A tryptophan on one of the target's helices is the most distinctive residue of this site, a broad aromatic ring on a surface that mixes hydrophobic and charged side chains. The target is an LppA-like lipoprotein from Pseudonocardiaceae, and the binder is a 72-residue minibinder.

Target sequence: MKTPVLLAALLALTACSAQAPKASEVASLSTPANASASAGASASAAAKEERPRERLDMTPEDFEALQAPWRQCMAEHGMDQKGRAEPGRPEPAKEDVDKALVECESKDPLPPWEKDSTNPEAVDFANRVVQCLREKGVRYVEVVNEPGATMVSYAFGGPNNDPESITLGLDHVKECEIASSAK

Starting binder sequence: MKLFRILDIQEYPDAYLVRVRAIDDPSEIYAVSVDKEDAKNPADLVRNVLNSLQESGEKVIIEVSSLLDFLR

Modelled complex:
């Protein structure tokens, strides 16, 4: 690729990664920047909260409690879905939705680690869950691992949305997830 | 194939309002209303939500969440 690099800070400035690449080290001239800026950046990073993470064994009440801060944050930015159902109410502008998602990101829960798409073992976990579900009689179930998705999951029902597979899948998925995570 | 997960289920006297979010695009949030007579169990609720989301014939799936357990 042509440059990359650039970075700019890297690129050259670029980097810092960007600015920091140091191989270039500094291709760029360092500014006589002040150490205060560094200290401020560190303090700012330290104040950032970790995102909450779902657990496989959450009850419905646990799940609702975990999501409540994110839903409250989104509602404070006008994303309350109740008002959007009425005729004549405008959909939020995309810019406003994007802003709310950025501002509320720290409260948006991460998936359970076992299903997180960044976990290299998530597909193997999902395969064990699907095998457990098939042993319990679910005829139509498959692992879903779509590019860009944040989690690996399962599709129930096959091409015709078989009602028995959906029913049995819903009845047993939590049990199978817990069993598949035990070892 | 497009994957959605349920964010919320609100109960009204005659219906459920189900909010879903696309897993690959968090800005895609939709609300689907399902009459209670068409959703007497969690599987029927899921089927009706799937049917409402599948407008172009592409397969849409719902990631199962613990919120569905309260309908049992």
């Amino acid at each position: 690729m042509k440059t990359p690099v650039l970075l700019a800070a890297l690129l050259a400035l670029t980097a810092c990664s960007a600015q920091a690449p140091k191989a270039s080290e500094v291709a760029s001239l360092s500014t006589p920047a002040n150490a205060s800026a560094s200290a401020g950046a560190s303090a700012s990073a330290a104040a950032k909260e970790e995102r909450p993470r779902e657990r496989l064994d959450m009850t419905p009440e646990d799940f609702e409690a975990l999501q409540a801060p994110w839903r409250q944050c989104m509602a404070e930015h006008g994303m309350d879905q109740k008002g959007r159902a009425e005729p004549g109410r405008p959909e939020p502008a995309k810019e406003d939705v994007d802003k709310a998602l950025v501002e509320c990101e720290s409260k948006d829960p991460l998936p359970p680690w076992e299903k997180d798409s960044t976990n290299p073992e998530a597909v193997d976990f999902a395969n064990r869950v699907v095998q457990c579900l098939r042993e319990k009689g679910v005829r139509y179930v498959e692992v879903v691992n779509e590019p860009g998705a944040t989690m690996v999951s399962y599709a129930f029902g096959g091409p015709n949305n078989d009602p028995e597979s959906i029913t049995l899948g819903l009845d047993h998925v939590k049990e199978c997830e817990i069993a598949s995570s035990a070892k | 194939m497009k994957l959605f997960r349920i964010l919320d289920i609100q109960e009204y006297p005659d219906a459920y309002l189900v909010r879903v979010r696309a897993i690959d695009d968090p800005s895609e949030i939709y609300a689907v209303s399902v009459d209670k007579e068409d959703a007497k169990n969690p599987a029927d609720l899921v089927r009706n939500v799937l049917n409402s989301l599948q407008e172009s014939g592409e397969k849409v799936i719902i990631e199962v969440s613990s919120l569905l357990d309260f309908l049992r």

Every structure here is computed, and every verdict on binding is drawn from those models, with nothing measured. Each step makes one or more substitutions in the best design so far.

What is the likely consequence of R5W/L7F for target engagement? Engagement is predicted to weaken. On the starting binder's first strand, R5 forms a salt bridge with target E54 and rests on F63, while L7 lies against target W70. The variant cannot be placed reliably on the target. Losing the charge pair may matter, as may adding two bulky rings, and the starting design stays.

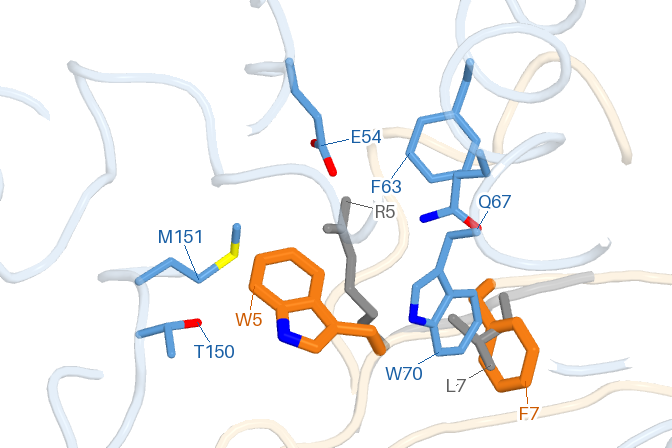
R5W/L7F laid onto the earlier pose near target E54, F63 and W70, with old side chains gray, new ones orange and target residues blue. Here and below, any dashes link polar atoms that lie close in one sampled model; only those that persist from model to model count as bonds in the text.

A colleague thinks A43R binds more poorly than the best design so far; do the predictions agree? Yes, it is expected to bind far more poorly. Binder A43, in the first helix, nestles against target I166 and T167. With arginine there, no dependable binding arrangement emerges, which suggests that a long, charged side chain does not fit where a methyl group does.

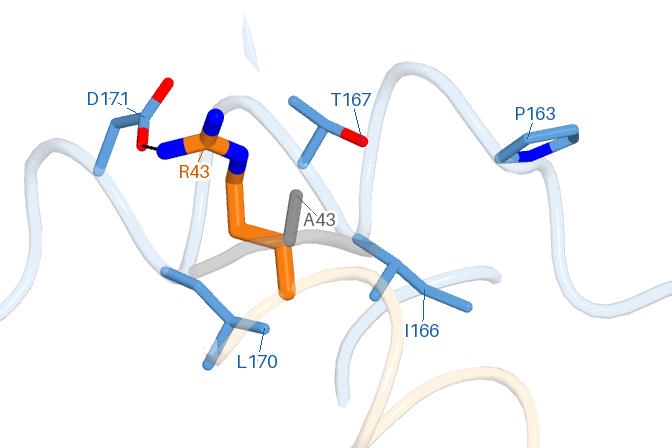
A43R beside target P163, I166, T167 and L170.

Would the binder bind better or worse after L50K/E63Q? Much worse, the models suggest. Binder E63, in a loop, pairs with target K115 and hydrogen-bonds to S153, while L50 in the first helix only grazes target N161. The variant's placement is uncertain. Glutamine cannot keep the salt bridge, and lysine puts a charge at a hydrophobic position, so either could be responsible.

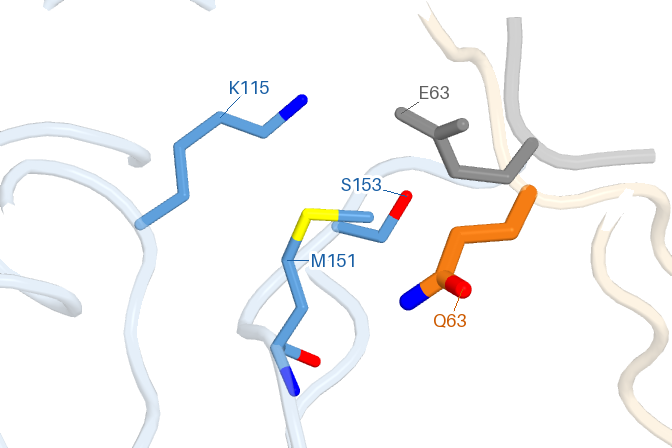
E63Q among target K115, M151 and S153.

If D24S/V64P were built, would it beat the best design so far? Most likely yes, by prediction, and both substitutions are carried forward. In the binder's loops, P64 keeps valine's contacts with target F156, L170 and V173 and adds Y154, while S24 settles against target A149, which aspartate only skims. Proline may suit this hydrophobic patch and stiffen the loop, though the credit cannot be divided.

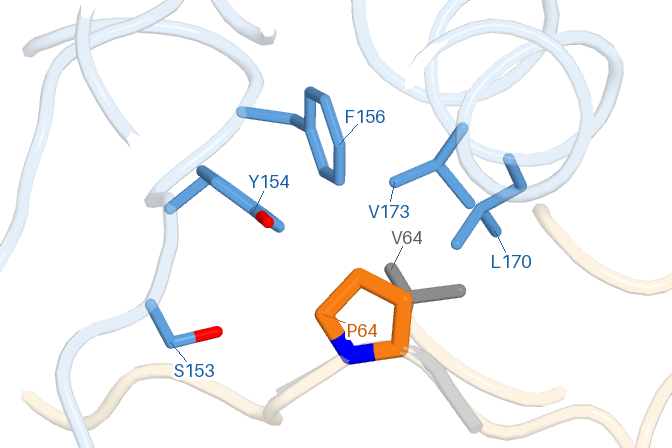
V64P against target Y154, F156, L170 and V173.

What should I29M/N51E/K59R do to target engagement? Stronger engagement is predicted, and all three are kept. Binder K59 only brushes a target loop, whereas R59 forms a salt bridge with target E142 and a hydrogen bond to the G158 backbone. Binder M29 gains a light touch on target W70, and position 51 has no lasting contact either way. Arginine's branched, charged tip is a plausible contributor, but it is not tested alone.

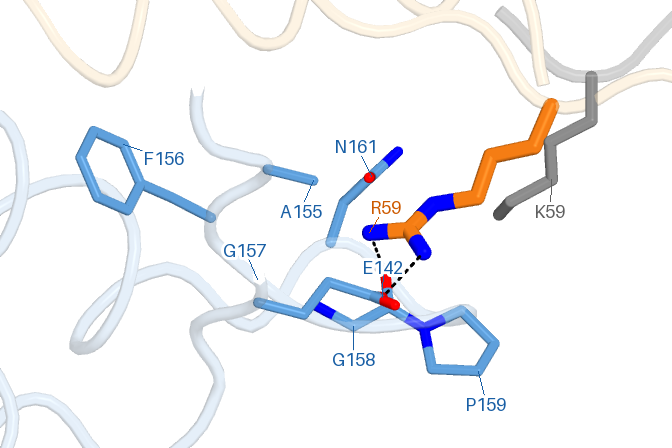
K59R near target E142, G158, P159 and N161.

Is a colleague justified in expecting poorer binding from K2P/L7V/R21A? Yes, far poorer binding is predicted, with no trustworthy placement. Binder R21, on the second strand, lies on target W70 and pairs with D108, roles that alanine is unlikely to fill. Binder L7 makes a backbone hydrogen bond with target R71, and K2 grazes target E146. Disturbing these first-strand positions could also contribute.

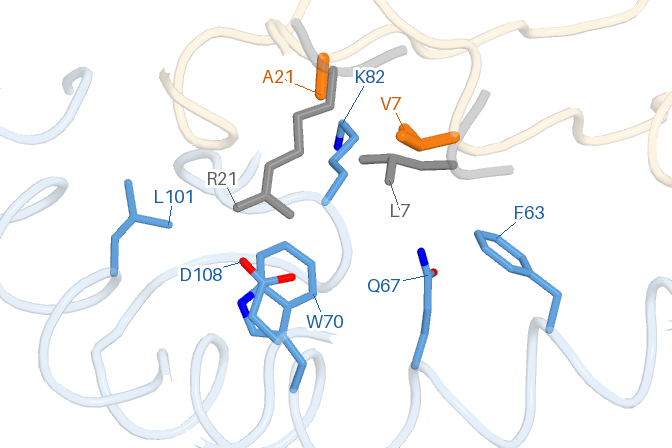
L7V and R21A laid onto the earlier pose near target Q67, W70 and D108.

Does binding get better or worse with R5F/L7D/R21H? Far worse, according to the prediction, and the models cannot settle where the binder sits. Both binder arginines are removed, along with their salt bridges to target E54 and D108, and L7 becomes an acid. Rings appear to be poor stand-ins for these positive charges, although the aspartate may share the blame.

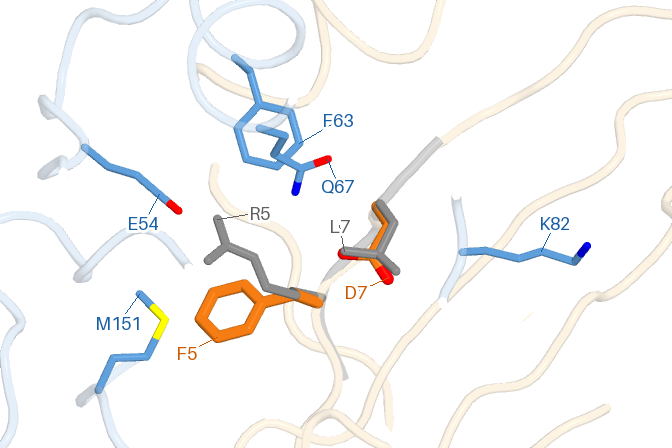
R5F and L7D laid onto the earlier pose near target E54, F63 and Q67.

Assuming F70Y were made, would it outdo the best design so far? Most likely yes: predicted binding improves, and Y70 is retained. Binder F70, in the second helix, has no stable contact with the target. Tyrosine lies against target P60, E61 and E64 and hydrogen-bonds to E64. The added hydroxyl probably anchors the ring, outweighing the lost contact between binder R5 and target F63.

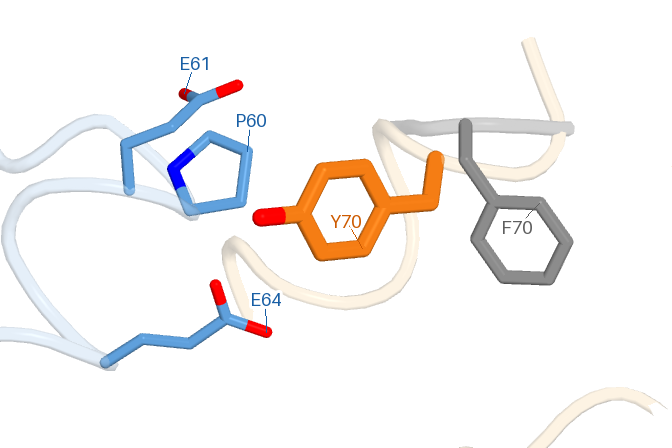
F70Y by target P60, E61 and E64, with the old binder laid onto the new pose.

How would you expect I61A to affect engagement? It is computed to strengthen, so A61 stays. Both side chains on the binder's fourth strand touch target A155, but the binder shifts. Its M1 now reaches target A155 and its S24 hydrogen-bonds to target E146, while R59 loses its bond to target G158. The smaller residue may let neighbouring parts seat more comfortably.

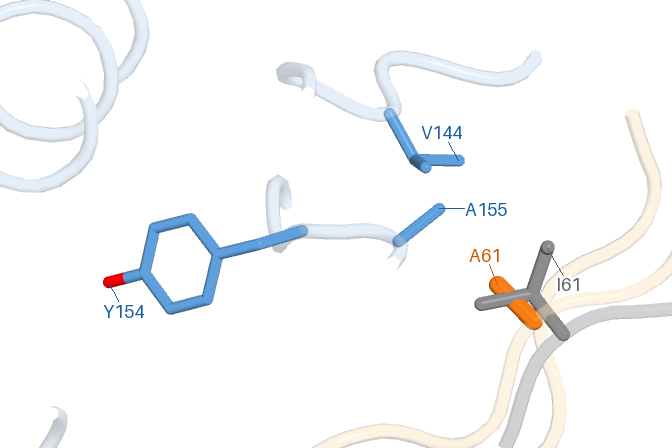
I61A next to target V144, Y154 and A155.

A colleague suspects that V18F/P64T weakens binding; is that so? Yes, the predicted loss is large. Binder T64 still meets target F156 and V173 but gives up Y154, and binder R72 loses a salt bridge with target D171. Binder position 18 makes no consistent target contact in either form, so any harm from phenylalanine would presumably act through the binder's own fold.

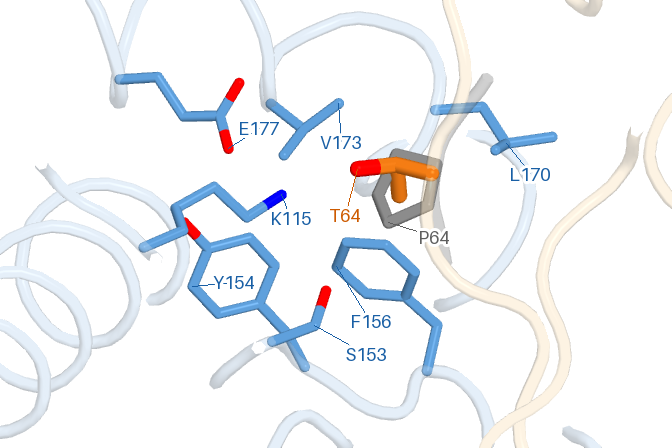
P64T beside target Y154, F156 and V173.

Would L17V make the binder better or worse? Neither, as modelled binding is similar, and leucine stays. Binder L17, on the second strand, just brushes target K82, and valine loses that touch. The binder shifts, yet this position seems to contribute little to the interface.

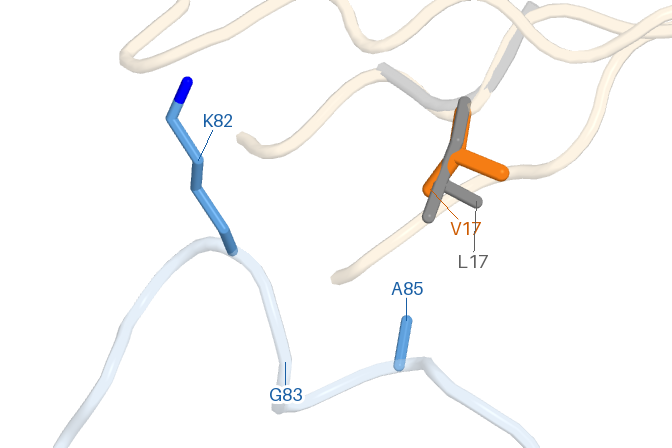
L17V near target K82, G83 and A85.

Would D8E/S66Y/L68I, once built, surpass the best design so far? Probably not; they are predicted to be even, and none of the three is kept. Binder S66 touches target P60, whereas Y66 spreads over E54, M58 and F63 and hydrogen-bonds to E54 and the R55 backbone. Binder E8 keeps the salt bridge to target R71 without aspartate's closeness to the negative E64. However, binder I68 loses leucine's contact with target L170, so gains and losses may cancel.

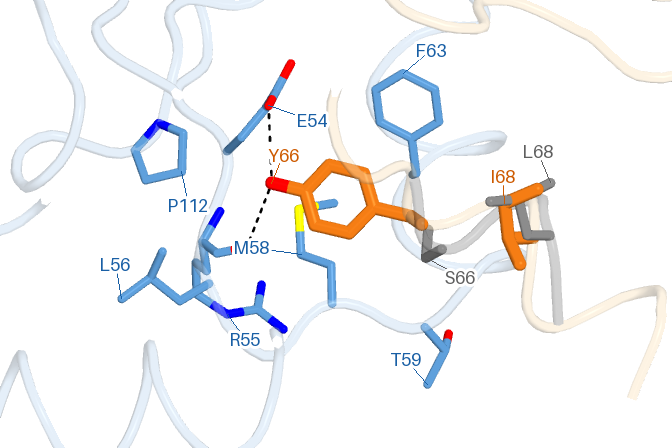
S66Y and L68I with target E54, R55, M58 and F63.

What consequence do you predict for L67F? Probably weaker engagement, the computation says. Binder L67, in the second helix, fits against target P60, F63 and E64. Phenylalanine leaves that patch for target L170 as the binder moves, and binder V46 loses its own contact with L170. Leucine's smaller, flexible shape appears to suit the patch better.

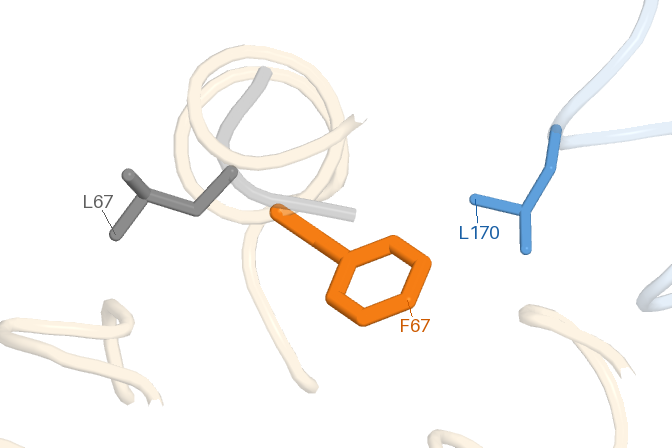
L67F by target L170, with the old binder laid onto the new pose.

Is it true, as a colleague supposes, that K2S/R19L/L67F binds more poorly? Yes, and the predicted margin is wide. Binder R19 hydrogen-bonds to the backbone of target Q81 and K82, while leucine merely rests on Q81. Binder F67 keeps only target F63, and position 2 grazes target E146 as before. The drop exceeds that of L67F alone, plausibly because of the lost hydrogen bonds, though K2S is not ruled out.

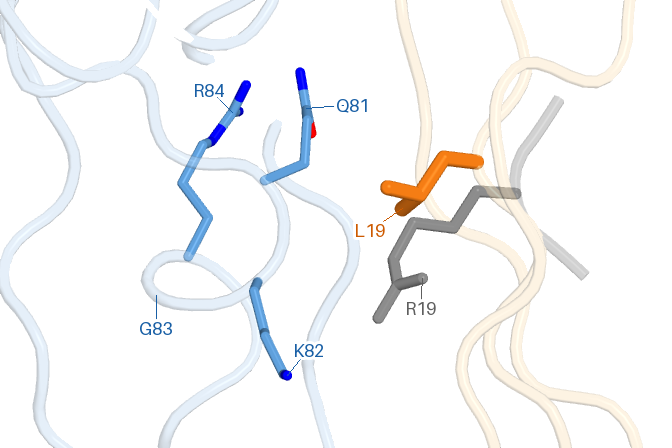
R19L alongside target Q81, K82 and R84.

Is binding better or worse after R59I/Y70F? Worse, apparently, in the models. Binder R59 gives up its salt bridge with target E142, and Y70 its packing and hydrogen bond at target E64. Neither replacement holds a contact. This agrees with the earlier gain from the hydroxyl, but leaves arginine's share unknown.

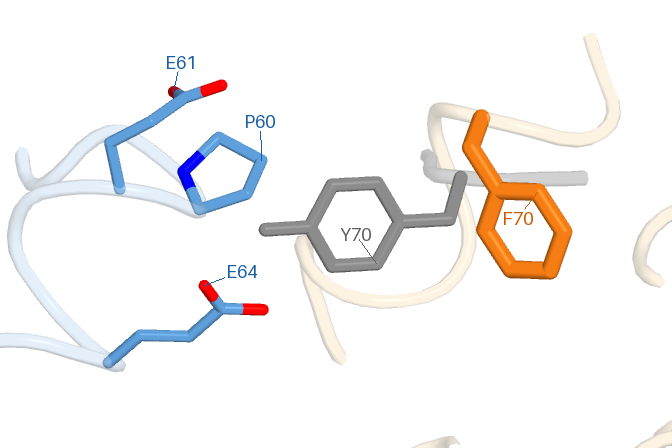
Y70F near target P60, E61 and E64.

Supposing Q10E/S66P were built, would it beat the best design so far? Most likely yes, with stronger binding predicted, and both are adopted. Binder P66 trades serine's contact with target P60 for the hydrophobic M58 and F63, while position 10 still only skims target K82. The binder shifts, and its E63 regains a hydrogen bond to target S153. Proline's nonpolar ring may explain the gain, although an effect of E10 cannot be excluded.

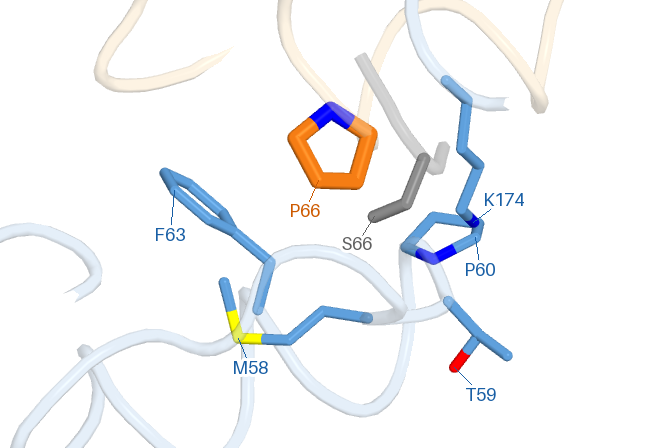
S66P against target M58, P60 and F63.

The best design overall carries Q10E/D24S/I29M/N51E/K59R/I61A/V64P/S66P/F70Y. It is predicted to bind far better than the starting design, with a confidently modelled interface.

Final binder sequence: MKLFRILDIEEYPDAYLVRVRAISDPSEMYAVSVDKEDAKNPADLVRNVLESLQESGERVAIEPSPLLDYLR

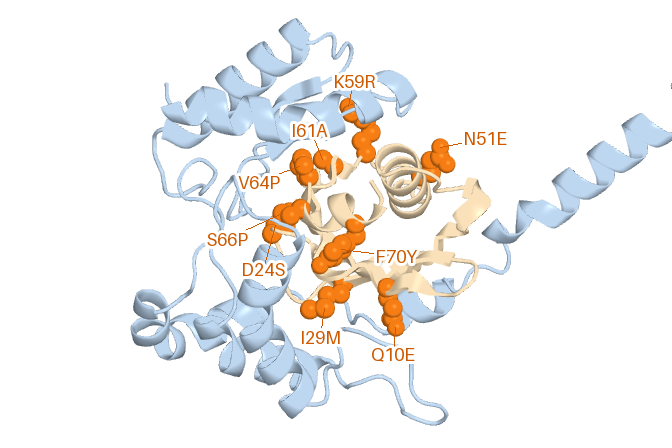
The whole final complex, with the target pale blue, the binder pale orange and side chains that differ from the start as orange spheres.

The predictions favor a binder that answers this target's scattered charges. Binder R5, R21 and R59 pair with target E54, D108 and E142, binder E63 pairs with target K115, and binder R19 hydrogen-bonds to the target backbone at Q81. Every variant that strips one of these charges fares worse, though always alongside other substitutions.

On the hydrophobic patches, the predictions favor compact side chains: binder A43 against target I166 and T167, A61 against target A155, and L67 against target F63. Prolines at binder 64 and 66 also appear suitable, meeting target Y154 and F156, and M58 and F63, respectively, although each arrives with a second substitution. At binder 70, the favored residue is tyrosine, whose hydroxyl reaches target E64. The models argue against a long, charged residue at binder 43, against phenylalanine at 67 or 70, and against trading paired charges for hydrophobic bulk.